The starting design, a 79-residue minibinder, sat with its second strand paired along a strand of the target, a dodecin domain-containing protein from Actinomycetota. Its second helix covered a hydrophobic patch alongside.

Target: MHPTRLGHVEERRPSRVLRPGTMPGEEVVMSDYIERGAIKVIEVIGVSTESFEDAVHQAVAKAAESVRGITGIEVTNLSGQVRDGRISQYRAAVKLAFTVR

Starting design: VARRRRGGYRYVYILEFDVDSGEFQIYPVEDADDNVRYAEENGYAYEVIPSRRPLSLSEQARYIERAIRRVLRARRRRR

Binder G22, F24 and I26 made backbone hydrogen bonds to target V82, G80 and L78, while the helix lay against target F52, L78 and I87. All structures and binding outcomes here are computer predictions, not measurements.

## Variant 1: four aromatics

In G22->Y/V36->Y/R37->F/Y46->F, only the glycine had held a steady contact, its backbone bond to target V82. Think of the set as a downgrade to predicted binding. Y22 kept that bond and leaned on V82, and F37 met target R12, but the binder shifted and S21 lost its bond to target Q81. No single replacement could be blamed.

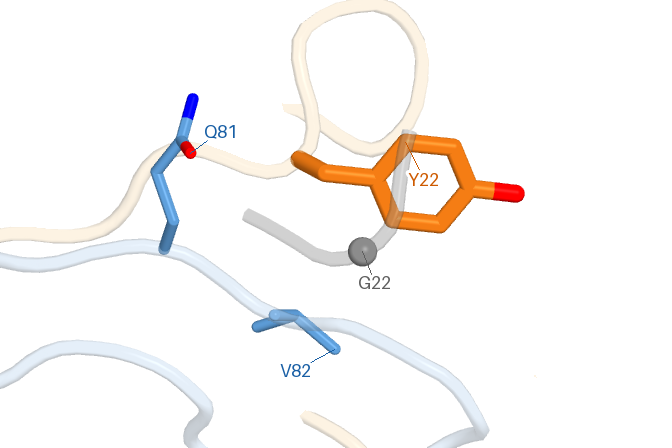
G22->Y near target Q81 and V82, with the old side chain gray, the new one orange and target residues blue. Here and below, any dashes link polar atoms that lie close in one sampled model; only those that persist from model to model count as bonds in the text.

## Variant 2: two shorter side chains

E23->D/F24->L changed a salt bridge partner of target R91 and a ring touching target F52, S79 through V82, and I87. Engineered into the running best, the pair loosened modelled binding. D23 kept the bridge, but L24 packed only against V82, suggesting that leucine was too small for the site.

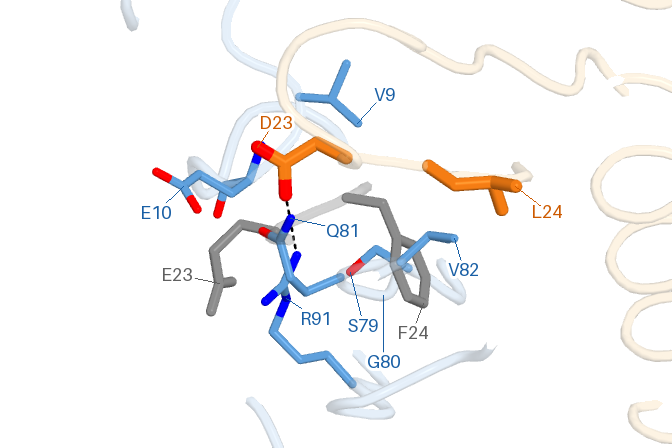
E23->D/F24->L beside target S79 through V82 and R91.

## Variant 3: an acid at 17

F17->E replaced a ring resting on target V82. With it, the binder was predicted to bind far less avidly. No reliable pose emerged, probably because a charge suited that hydrophobic contact poorly.

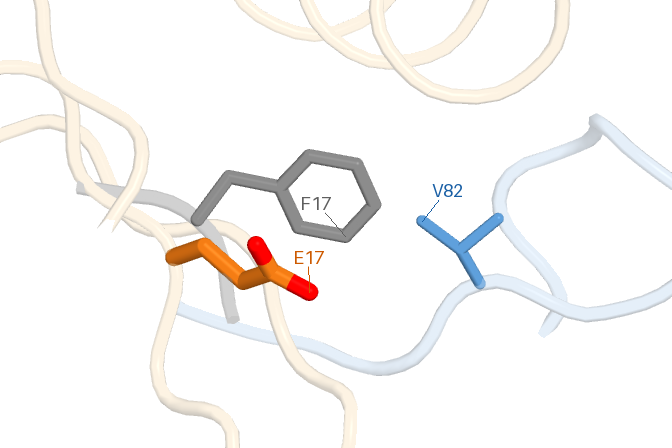
F17->E near target V82, laid onto the earlier design's pose.

## Variant 4: arginine and serine

E16->R/F24->S altered a glutamate with no steady target contact and the widely connected ring. This was a large downgrade to computed binding. The model could not place the binder confidently, plausibly because serine left the ring's space empty, though R16 may have contributed.

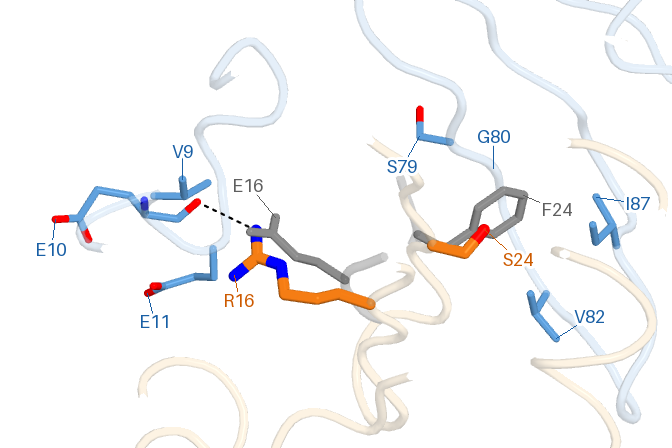
E16->R/F24->S with target V9 through E11, G80, V82 and I87.

## Variant 5: an amide at 34

D34->Q changed a first-helix residue that had no lasting hold on the target. The replacement preserved predicted binding. The pose shifted, but Q34 found no partner either.

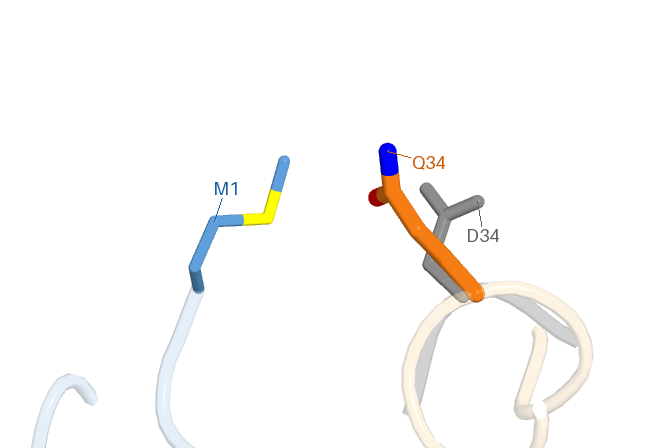
D34->Q and target M1, with the old binder laid onto the new pose.

## Variant 6: a longer acid at 34

D34->E lengthened the same side chain and kept its charge. The binder was expected to bind much as before. Again the pose moved without a steady contact at 34, so charge there apparently mattered little.

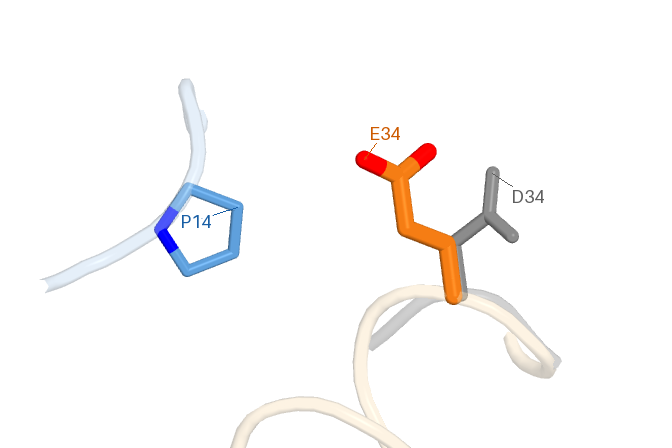
D34->E and target P14, with the old binder laid onto the new pose.

## Variant 7: two arginines

Q25->R/Y27->R replaced a glutamine that hydrogen-bonded to target N77 and touched S79, and a tyrosine lying on target L18. Think of the pair as an upgrade to predicted binding. In a different pose, R25 packed against target R19 and S79, and R27 against N77. Both sat near R19's like charge, so the contacts did not readily explain the gain. This became the running best.

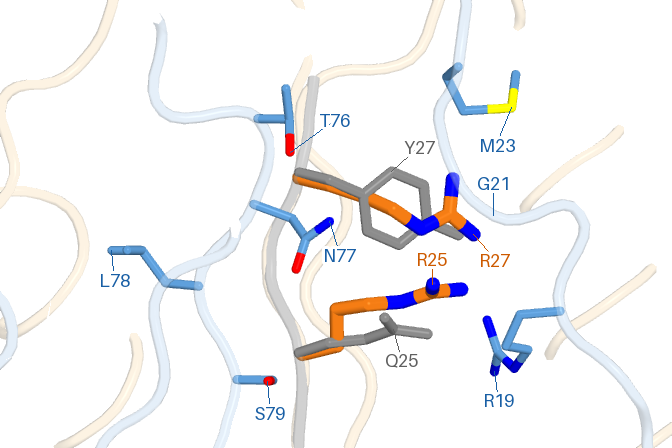
Q25->R/Y27->R near target R19, N77 and S79, with the old binder laid onto the new pose.

## Variant 8: charge reversal at 47

E47->K changed a residue that only grazed target L6 and H8. Modelled binding held steady. The pose differed and K47 made no lasting contact, suggesting a peripheral position. The running best stood.

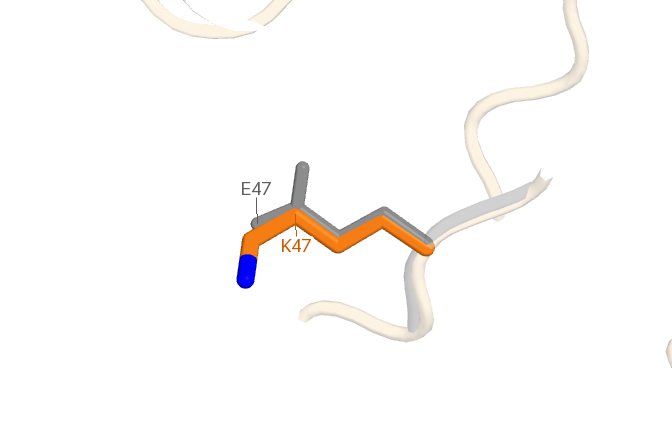
E47->K, with the old binder laid onto the new pose and no target residue close enough to draw.

## Variant 9: around target F52

In F24->K/V48->A/L57->V/A61->E, the old F24, L57 and A61 all touched target F52, while V48 had no steady contact. The binder was predicted to bind far more weakly. It had no dependable pose, perhaps because two charges had entered a hydrophobic patch.

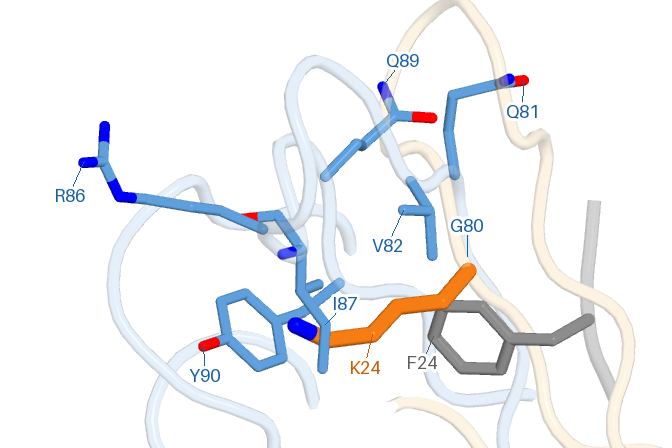
F24->K near target G80, V82 and I87, laid onto the earlier design's pose.

## Variant 10: strands and helix

E16->H/G22->M/I26->V/L57->Y changed E16, by now salt-bridged to target R19, two strand-pairing residues, and a leucine on target F52, E53 and L78. The set was neutral for computed binding and was not kept. In a different pose, H16 lost the bridge and V26 its packing on L78, while M22 packed against target V82 and Y57 added target P24 and V56. Gains and losses may have cancelled.

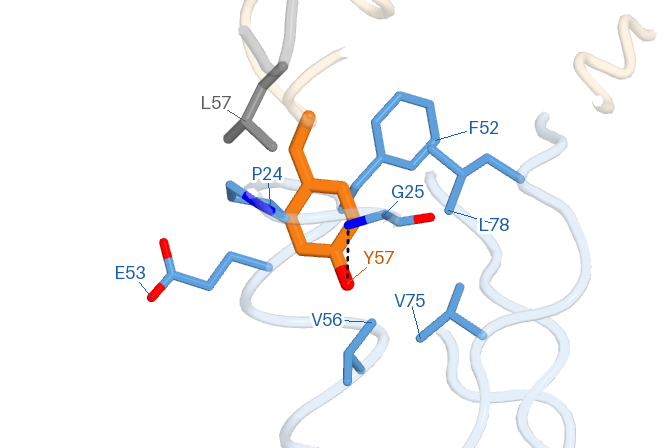
L57->Y among target P24, F52, E53, V56 and L78.

## Variant 11: acids and isoleucines

E23->D/E47->R/I64->M/I68->A altered the partner of target R91, the peripheral E47, and isoleucines covering target F52 (I64) and V82 and I87 (I68). Together they sharply loosened predicted binding. The salt bridge survived and M64 added target S79, but A68 lost I87, and binder F24 came away from F52 and S79. Disrupted hydrophobic packing was the likely cause.

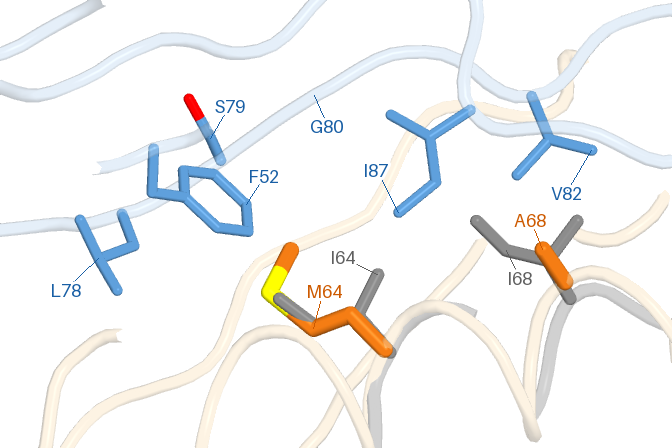
I64->M/I68->A near target F52, V82 and I87, with the old binder laid onto the new pose.

## Variant 12: two histidines

F24->H/R27->H/G43->S/E47->I replaced the central ring, the arginine on target N77, and two residues that brushed the target's early loop. The binder was expected to bind much less avidly. H24 kept most of the ring's neighbours but lost target F52, H27 had no steady partner, and binder F17 and I68 lost contact with target V82 and I87, respectively. A polar ring may have suited this cluster poorly.

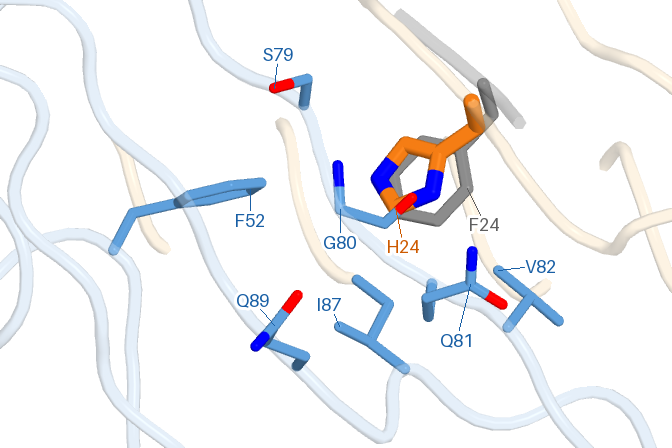
F24->H among target F52, V82 and I87, with the old binder laid onto the new pose.

## Variant 13: two phenylalanines

F17->E/S21->A/F24->A/N42->K removed both rings touching target V82, a serine whose backbone bonded to target Q81, and an asparagine skimming target P14. Think of this as a steep downgrade to modelled binding. Among the four, only A24's backbone bond to target G80 remained, suggesting that strand pairing needed side-chain support.

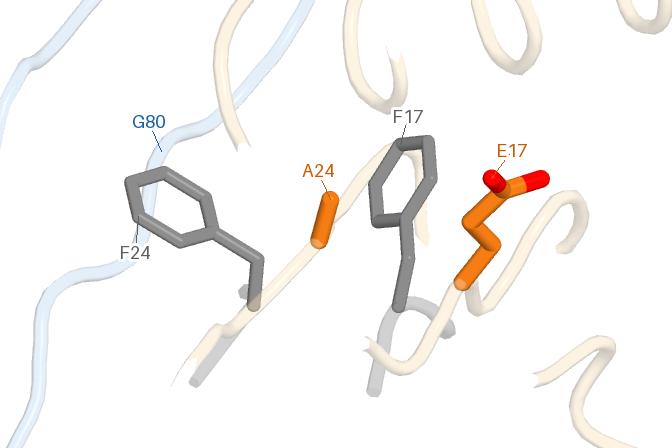
F17->E/F24->A and target G80, with the old binder laid onto the new pose.

## Variant 14: a ring at 72

L72->Y changed a second-helix leucine that rested on target G85. Engineered into the running best, it tightened predicted binding. With a shift in pose, Y72 touched both target D84 and G85, its broad ring probably covering that loop more fully. It was carried forward.

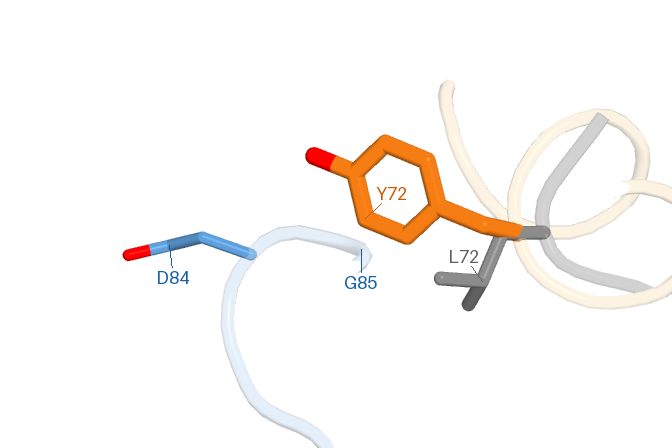
L72->Y against target D84 and G85, with the old binder laid onto the new pose.

## Variant 15: histidine and leucine

R25->H/Y72->L replaced the arginine on target S79 and undid the new tyrosine. The binder was computed to bind far less avidly. H25 still touched S79, but L72 lost target D84, and binder I68 lost a contact with target G85. The reversal probably explained part of the drop, and histidine may have added to it.

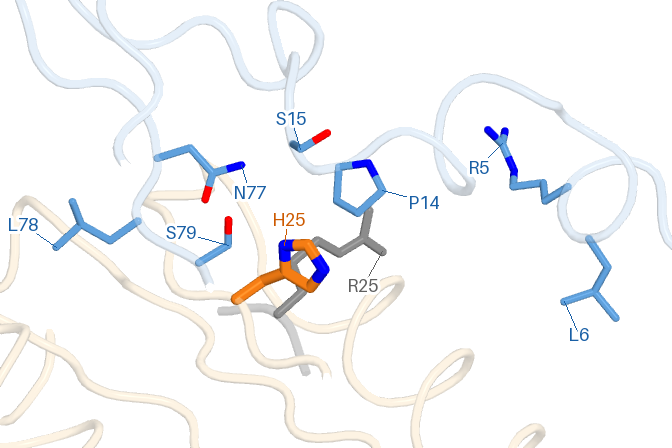
R25->H near target N77, L78 and S79.

## Variant 16: two polar residues

Y11->D/I64->N changed a tyrosine without steady target contact and the isoleucine on target F52. The pair was a major downgrade to predicted binding. No convincing pose remained. Asparagine may have spoiled the packing on F52, or D11 may have unsettled the binder's own sheet.

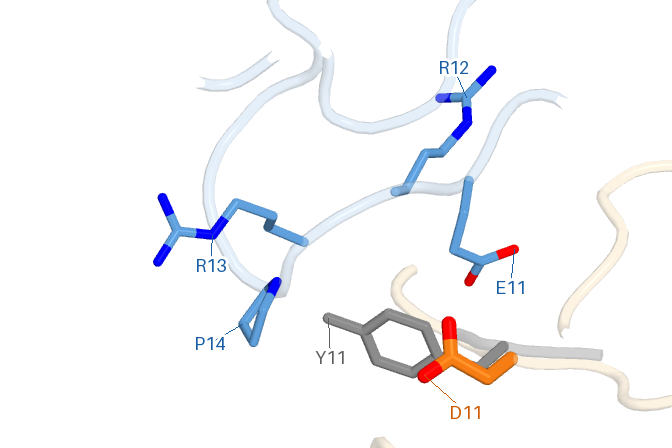
Y11->D near target E11 through P14, laid onto the earlier design's pose.

## Variant 17: along the paired strand

S21->N/R25->I/I26->F/R77->A changed residues touching target Q81, S79 and L78, respectively, plus an arginine with no steady contact. These replacements tightened modelled binding. N21 hydrogen-bonded to target P14 and R83, I25 packed against target L18, N77 and S79, and F26 kept just the backbone bond to L78. The pose shifted, bringing binder E30, Y38 and Y44 onto the target's long early loop, while Y72 left target D84. Wider coverage of that loop probably helped, though no replacement was tested alone. All four were kept.

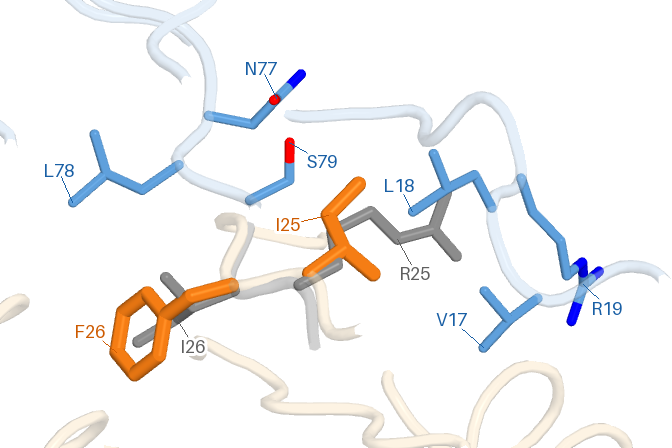
R25->I/I26->F near target L18, N77, L78 and S79, with the old binder laid onto the new pose.

## The final design

That variant was the overall best, with a confidently modelled interface and far better predicted binding than the start. It carried S21->N/Q25->I/I26->F/Y27->R/L72->Y/R77->A.

Final design: VARRRRGGYRYVYILEFDVDNGEFIFRPVEDADDNVRYAEENGYAYEVIPSRRPLSLSEQARYIERAIRRVYRARRARR

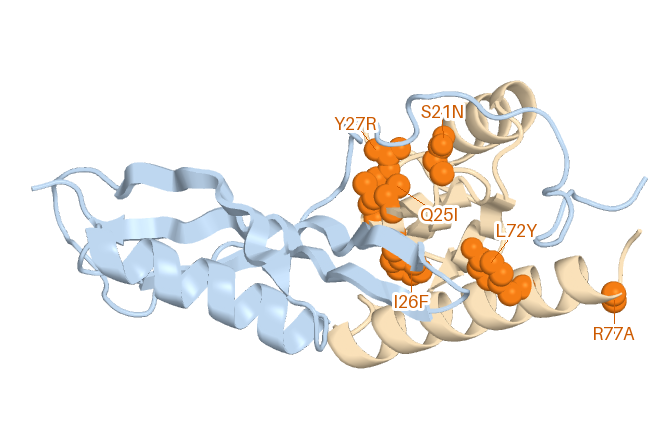
The final complex, with the target pale blue, the binder pale orange and side chains that differ from the start as orange spheres.

## What this target wants

The predictions favor backbone pairing of binder positions 22, 24 and 26 with target V82, G80 and L78, backed by hydrophobic side chains. They favor keeping F17 on target V82 and F24 among target F52, V82 and I87. Every variant that replaced F24 fared worse, though each carried other changes. On the helix, they favor nonpolar residues at 57, 61, 64 and 68, and tyrosine over leucine at 72, beside target G85.

Around this core, the best model had an acid at 23 facing target R91, asparagine at 21, isoleucine at 25 and arginine at 27, although none was tested in isolation. Binder positions 34 and 47 tolerated changes of charge. The predictions argue chiefly against putting small, polar or charged side chains in place of the hydrophobic ones that cover target F52, V82 and I87.